Nanobody design against a Wallemia ichthyophaga glutaredoxin domain-containing protein

Target sequence: MSEAESFIDSMLSHHLIAVVVYSSIPACQAVLDNISLLQIRSKDLVILDLDEFDGEEATELRQYLYKITHRYDMPFVFFRGTDIPSVYGVDKGDFYFSELQQQLYRNGRQ

Starting nanobody (VHH) sequence: QVQLQESGGGLVQPGGSLRLSCAASGTDIEFNTVGWYRQAPGKERELVASILPLGKTNYAESVEGRFTISRDNVKNTLYLQMNSLKPEDTAMYYCRDKNFGSWGQGTQVTVSS

This is the structural model for those sequences.
Amino acid sequence: MSEAESFIDSMLSHHLIAVVVYSSIPACQAVLDNISLLQIRSKDLVILDLDEFDGEEATELRQYLYKITHRYDMPFVFFRGTDIPSVYGVDKGDFYFSELQQQLYRNGRQ
Amino acid sequence: QVQLQESGGGLVQPGGSLRLSCAASGTDIEFNTVGWYRQAPGKERELVASILPLGKTNYAESVEGRFTISRDNVKNTLYLQMNSLKPEDTAMYYCRDKNFGSWGQGTQVTVSS
Repeated sequence: MSEAESFIDSMLSHHLIAVVVYSSIPACQAVLDNISLLQIRSKDLVILDLDEFDGEEATELRQYLYKITHRYDMPFVFFRGTDIPSVYGVDKGDFYFSELQQQLYRNGRQ
Repeated sequence: QVQLQESGGGLVQPGGSLRLSCAASGTDIEFNTVGWYRQAPGKERELVASILPLGKTNYAESVEGRFTISRDNVKNTLYLQMNSLKPEDTAMYYCRDKNFGSWGQGTQVTVSS
């Protein structure tokens, strides 16, 4: 297991909500803004910004995200280590927010 | 909520060393980009060093080779080892988590004879 794969697995296992973005993409910022409205405890939320990594590291991380989700579309939002189903692409920012809100409501978390 | 507490500053002669610490709570620094910033009187805050998830480090050109950023994930603590200190390193030093960035009180480093 590569360092990138181990990191992603650990990140997802330690956080209720994990968000993976390119901060340079406006639709990713829209999702981050919506996530902030949910007032998730900082211990329950991790945000991984692939724009911070060099191209080789970012590619390794994205390849593993594809391996586990079968998607390349940004942003990724994970709830309890599983990507939120039927939500794709940056144009779906409001949809991601609604789906996540429903998952948090059903599980009694905010 | 993230809380960051800086410590380890002081008065030191040119050529001396200091080690700064930043105890973090409310976030796991292992999974976040964290860094040290400094602000000298009359100047803007500037990035000194950062460490990314997976351990890559970045340094301001003015400190590269003299300063070393590191972290202890068990203690959830960020460090800055400062060697070969110069008067131009005199500043208030702050640590910050990129995603949950509040500025704390900082710790003063003064390099003077």

Residues are numbered sequentially along each chain, without an antibody numbering scheme. All structures and effects on binding described here are computed, and none is measured.

The site on the Wallemia protein includes a helical face bearing Glu3, Phe7, Ser10, Met11 and His14, with His15 in the adjoining loop. It continues across helical Ser42 and Lys43 and a strand from Leu45 to Asp49, to Glu52, Phe53, Glu57 and Leu61. The starting binder reaches this surface with all three CDR loops. Each variant is made from, and compared with, the best design so far, called the template.

1. The first variant, Leu52Ser in CDR2, is predicted to bind far more weakly than the template. The binder's Leu52 lies against the target's Glu52, whereas the serine variant has no reliable placement on the target. A small polar side chain probably cannot replace the nonpolar surface that leucine supplies. The template keeps Leu52.

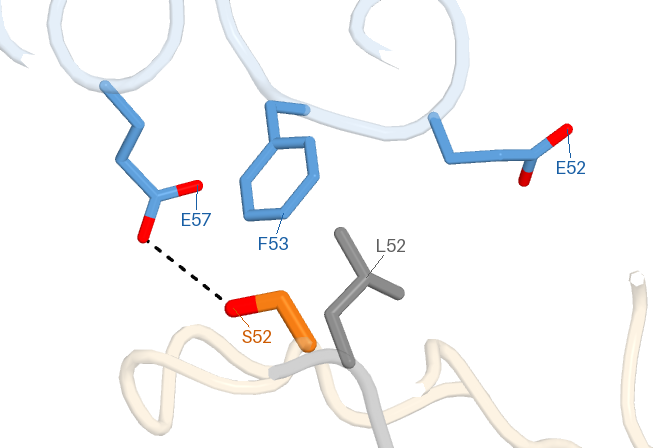
Leu52Ser near target Glu52, Phe53 and Glu57, with the old side chain gray, the new one orange and the target's residues blue. Throughout, dashed lines are the polar contacts of just the one model drawn; a bond that most other predictions lack is treated as absent in the text.

2. The predicted interaction between the target and the Phe31Ile variant suffers badly. Phe31, in CDR1, rests against the target's Phe7, Ser10, Met11, His14 and His15, and with isoleucine the model finds no convincing complex. Both side chains are hydrophobic, so the patch may need the breadth of a flat aromatic ring. The mutation is dropped.

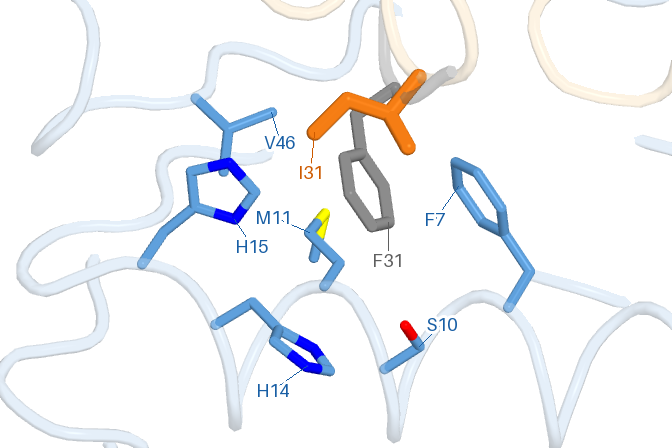
Phe31Ile with target Phe7, Ser10, Met11, His14 and His15.

3. If the binder carries Phe31Leu and Thr33Ala, it is expected to bind much less strongly. These CDR1 mutations remove both the ring on the target's helix and the hydroxyl that hydrogen bonds to target Glu52, and the variant's position becomes uncertain. Loss of the ring would fit the previous result, but the two effects cannot be separated. Neither mutation is kept.

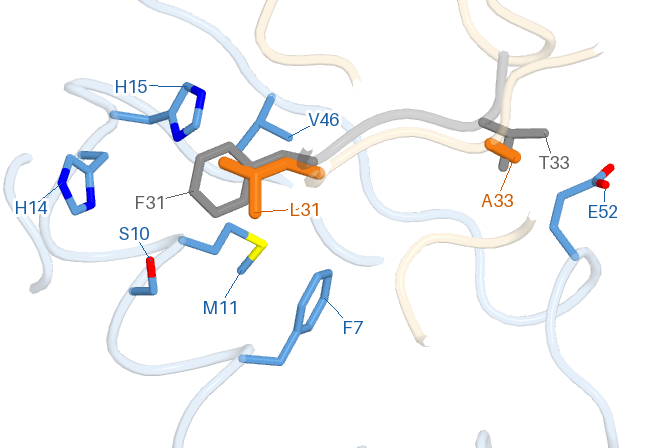
Phe31Leu and Thr33Ala with target Phe7, Met11, His14, His15 and Glu52.

4. The thing to know about Leu54Gly is that it weakens the modelled interaction. Leu54, in CDR2, sits against the target's Glu3, Phe7 and Leu61, while glycine only grazes Phe7. The binder's Phe31 also loses contact with target His14. Removing the side chain presumably leaves a hydrophobic patch uncovered, and Leu54 stays.

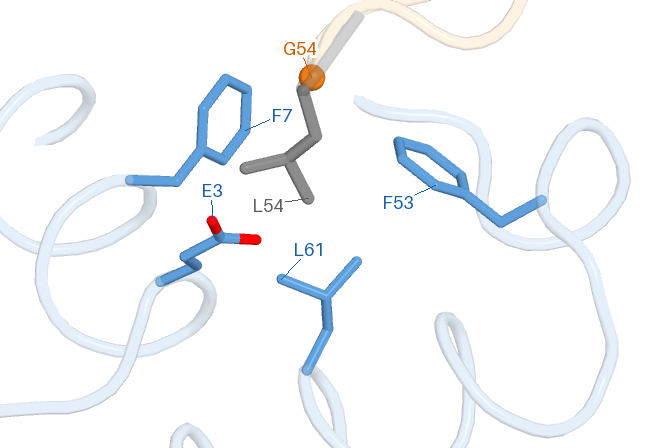
Leu54Gly with target Glu3, Phe7, Phe53 and Leu61.

5. Here Leu54Phe lowers predicted binding. The ring retains leucine's contacts with target Glu3, Phe7 and Leu61 and adds Ala4 and Phe53, so lost contacts do not explain the result. Together with the glycine variant, this suggests a space suited to a medium-sized aliphatic side chain. The template is unchanged.

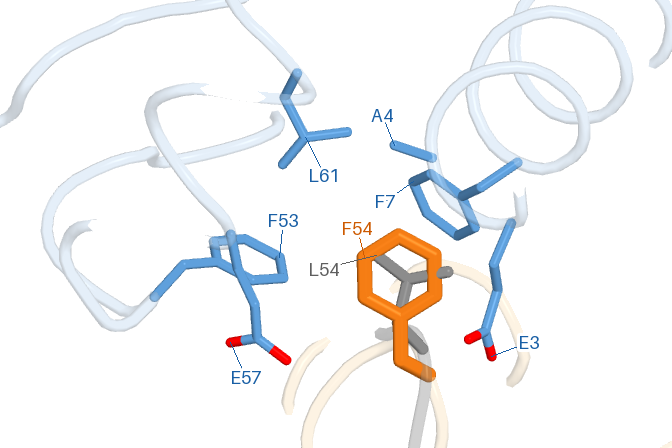
Leu54Phe with target Glu3, Ala4, Phe7, Phe53 and Leu61.

6. With Leu52Ile, the binder is predicted to bind more strongly than the template. Isoleucine keeps the contact with target Glu52 and also reaches target Phe53, although the binder's Asn99, in CDR3, loses its hydrogen bond to the backbone of target Ile47. Branching closer to the backbone may put nonpolar surface in a better position to meet the aromatic ring. This variant becomes the template.

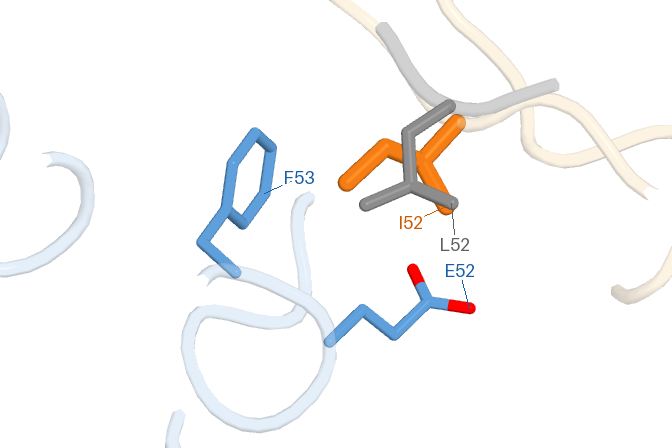
Leu52Ile with target Glu52 and Phe53.

7. The computed interaction suffers when Leu54Phe is made in the new template. Leu54 now touches the target's Phe53 and Glu57 as well as Glu3, Phe7 and Leu61, and phenylalanine gives up Glu57 while gaining Ala4. The ring does worse in both backgrounds, which points to a poorer fit in shape. Leucine is retained.

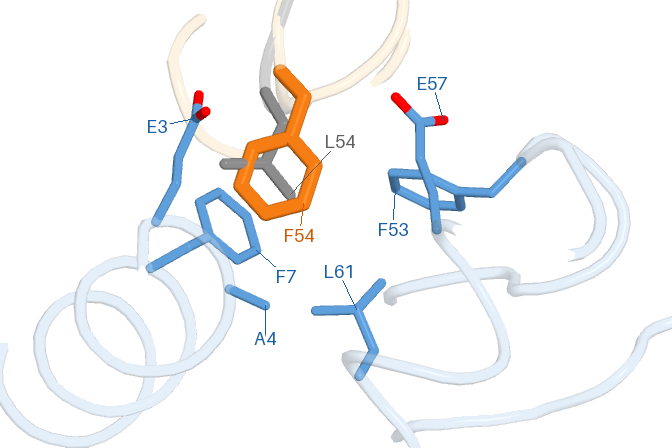
Leu54Phe with target Glu3, Ala4, Phe7, Phe53, Glu57 and Leu61.

8. If the binder is changed by Ile52Thr, it is expected to bind far less strongly. Threonine still touches target Glu52 and Phe53, and the binder's Asn99 regains its bond to the Ile47 backbone, but the binder's Pro53 loses target Leu48. Since threonine branches like isoleucine yet is smaller and polar, this result and the serine one suggest that the position needs hydrophobic bulk. Ile52 remains.

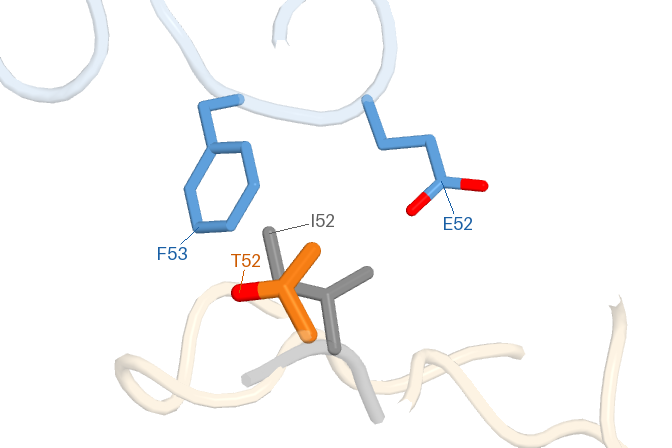
Ile52Thr with target Glu52 and Phe53.

9. The thing to know about Thr33Arg is that it weakens the predicted interaction. The binder's Thr33 both touches and hydrogen bonds to target Glu52, while arginine only touches it. No salt bridge forms despite the opposite charges, and the long side chain may be awkward to accommodate here. The mutation is not kept.

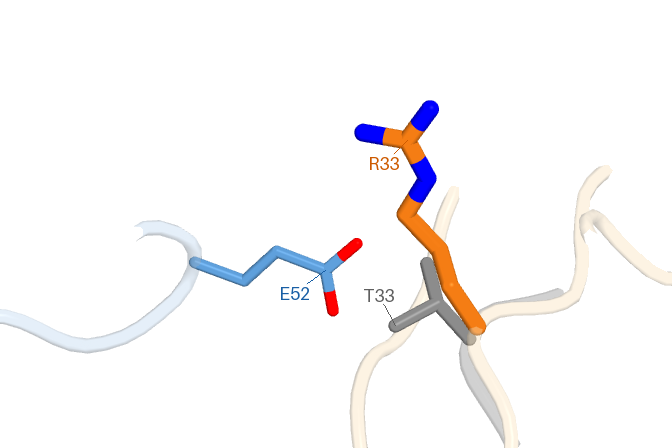
Thr33Arg with target Glu52.

10. Here Gly26Asn and Thr33Gly, both in CDR1, together raise predicted binding. Asn26 keeps glycine's backbone hydrogen bond to target Ser42 and adds a backbone-to-backbone bond with target Lys43, while Gly33 gives up the contact with target Glu52. Hydrogen bonds also appear from the backbone of the binder's framework Val2 to Ser42, from its Asp28 to His15, and from its Asn99 to the Ile47 backbone.

The loop may be settling differently against the target, though neither mutation can be credited alone. The threonine hydrogen bond is evidently dispensable in this combination. Both mutations enter the template.

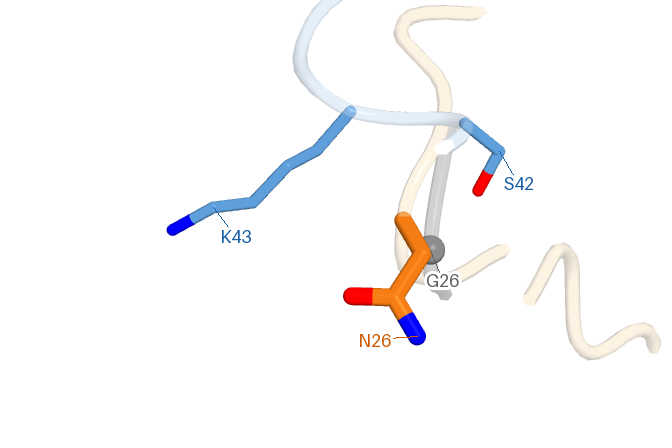
Gly26Asn with target Ser42 and Lys43.

11. The Asp28Leu variant is predicted to bind more strongly than the template. At this CDR1 position, aspartate's hydrogen bond to target His15 gives way to leucine lying against target His14. A polar bond has to compete with water, so covering a histidine ring with a nonpolar side chain may be worth more. Leu28 is carried forward.

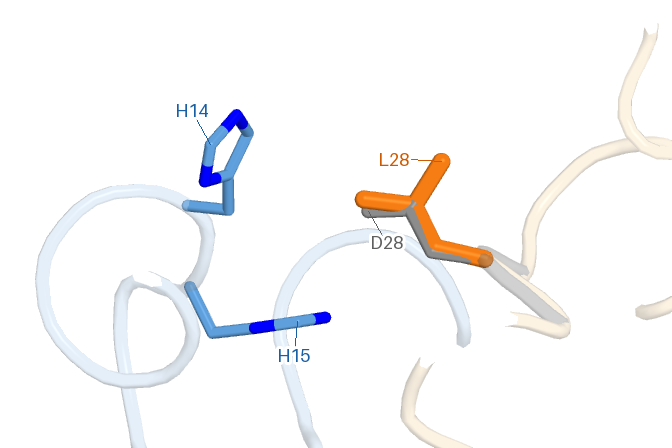
Asp28Leu with target His14 and His15.

12. The modelled interaction between the target and the Phe31Val variant suffers severely. In this template the binder's Phe31 covers target Phe7, Ser10, Met11 and His15, and with valine no dependable binding position emerges. As with isoleucine, a smaller aliphatic group seems unable to stand in for the ring. Phe31 stays.

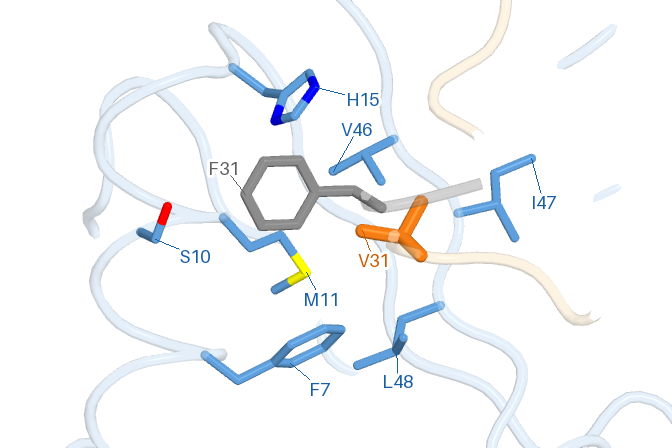
Phe31Val with target Phe7, Ser10, Met11 and His15.

13. If the binder takes Ile52Leu and Asn99Lys together, it is expected to bind much less strongly. Leu52 loses target Phe53 and only brushes Glu52, while Lys99 still touches target Ile47 but lacks asparagine's hydrogen bond to its backbone. Elsewhere the binder's Val2 loses its bond to Ser42, its Pro53 leaves Leu48 and its Lys98 loses a salt bridge to Asp49, although its Leu54 gains Glu57.

Such scattered changes suggest that the whole interface shifts. Leucine has already done worse than isoleucine at 52, but the share due to Lys99 is unknown. Neither mutation is kept.

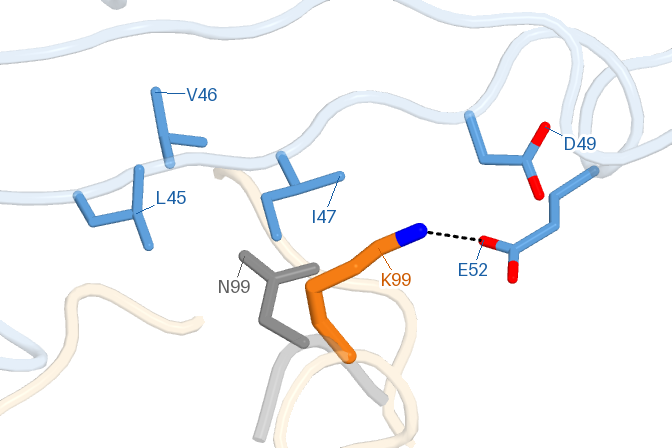
Asn99Lys with target Leu45, Ile47, Asp49 and Glu52.

14. The thing to know about Pro53Tyr is that it greatly weakens the predicted interaction. In CDR2, tyrosine keeps proline's contacts with target Phe7, Leu48 and Phe53, adds Glu52, and hydrogen bonds to the Ile47 backbone. However, the binder's Ile52 loses Phe53, its Leu54 loses Leu61 and its Lys98 loses the salt bridge to Asp49. The bulky ring probably displaces its neighbors, and proline's rigidity may also matter for the loop's shape. Pro53 is retained.

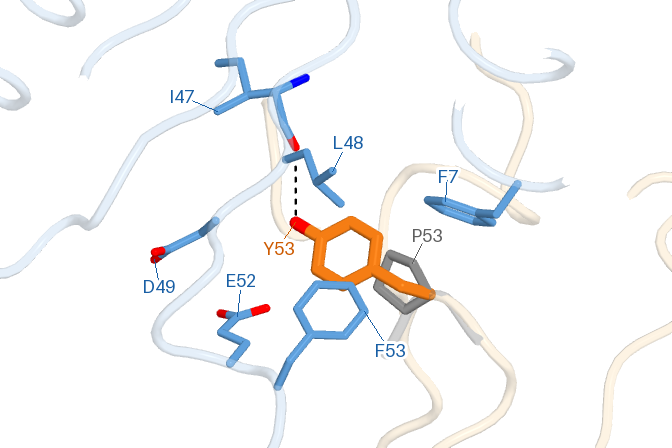
Pro53Tyr with target Phe7, Ile47, Leu48, Glu52 and Phe53.

15. Here Phe100Leu sharply lowers computed binding. Phe100, in CDR3, leans against the target's Ser42 and Leu45, whereas leucine makes no lasting contact. The shorter side chain apparently cannot reach this end of the strand. The template keeps phenylalanine.

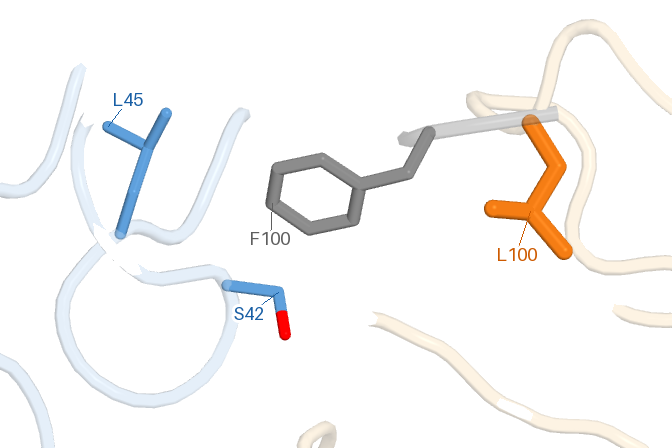
Phe100Leu with target Ser42 and Leu45.

16. With Leu28Ile, the binder is predicted to bind far more weakly than the template. Leu28 rests on target His14, but the isoleucine variant cannot be placed with confidence. That one contact hardly explains so large a loss; branching next to the backbone may disturb CDR1. The swap that helps at position 52 thus does not transfer here, and Leu28 stays.

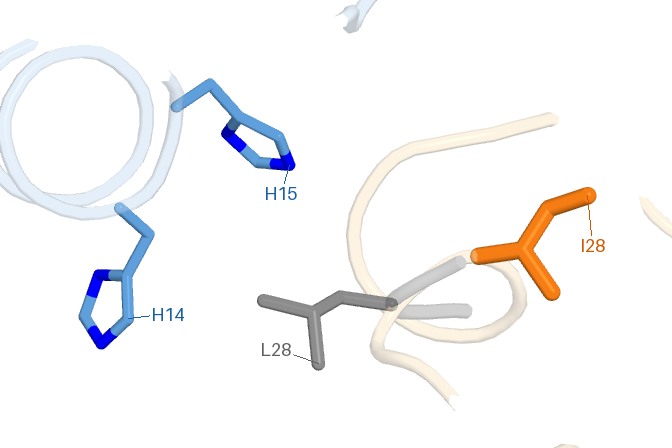
Leu28Ile, laid onto the earlier design's pose, with target His14 and His15.

17. The predicted interaction between the target and the Lys98Leu variant suffers heavily. Lys98, in CDR3, forms salt bridges with the target's Asp49 and Glu52 and also lies along Glu52. Leucine makes no stable contact, and the binder's Asn99 no longer nestles against target Ile47. The acidic pair most likely needs a positive charge with lysine's reach, so Lys98 is kept.

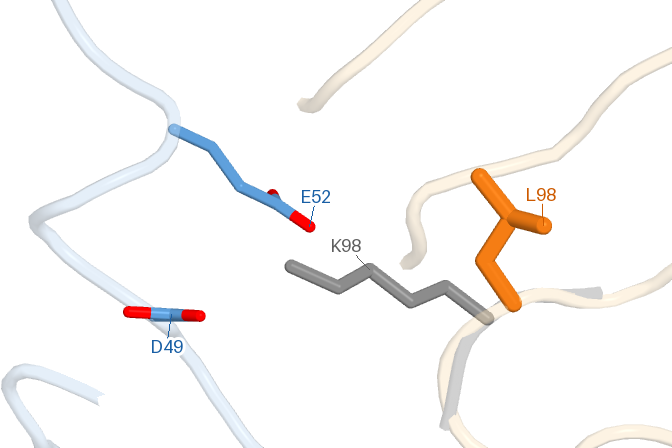
Lys98Leu with target Asp49 and Glu52.

18. If the binder carries Phe31Leu and Phe100Tyr, it is expected to bind far less strongly. The template's Phe31 covers target Phe7, Ser10, Met11 and His15, and its Phe100 meets Ser42 and Leu45, but this variant yields no trustworthy complex. Every replacement of Phe31 has had that result, so tyrosine at 100 cannot be judged separately. Neither mutation is adopted.

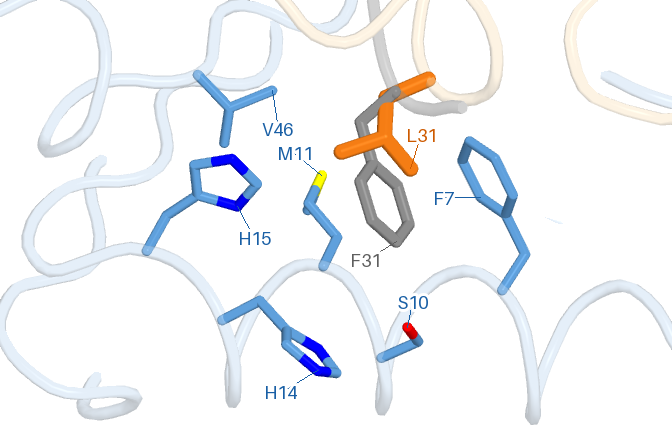
Phe31Leu with target Phe7, Ser10, Met11, His14 and His15.

The best design is variant 11, which carries Gly26Asn, Asp28Leu, Thr33Gly and Leu52Ile. It is predicted to bind far better than the starting nanobody, with a confidently modelled interface.

Final sequence: QVQLQESGGGLVQPGGSLRLSCAASNTLIEFNGVGWYRQAPGKERELVASIIPLGKTNYAESVEGRFTISRDNVKNTLYLQMNSLKPEDTAMYYCRDKNFGSWGQGTQVTVSS

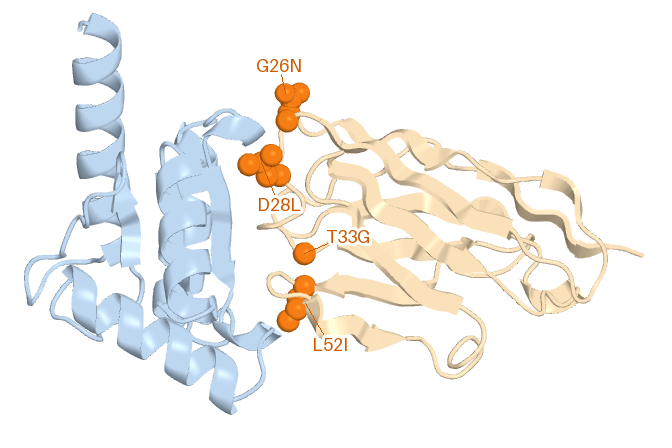
The whole final complex, with the target pale blue, the binder pale orange and the side chains that differ from the start as orange spheres.

For this target, the predictions favor closely fitted hydrophobic side chains beside a charged anchor. In CDR1, they favor phenylalanine at 31 over the target's Phe7 and Met11, and leucine at 28 against His14. Asn26 and Gly33 are supported as a pair, with backbone hydrogen bonds from position 26 to target Ser42 and Lys43. In CDR2, they favor isoleucine at 52 against target Glu52 and Phe53, compact proline at 53 among Phe7, Leu48 and Phe53, and leucine at 54 beside Phe7 and Leu61. In CDR3, they favor lysine at 98 for target Asp49 and Glu52, and phenylalanine at 100 for Leu45. Asn99 bonds to the target's Ile47 backbone, though its contribution is not isolated.

The predictions argue against aliphatic replacements for Phe31 or Phe100, small polar residues at 52, large rings at 53 or 54, glycine at 54, arginine at 33, isoleucine at 28 and loss of the charge at 98. Extra contacts at one position do not ensure better predicted binding, especially when neighboring residues lose theirs.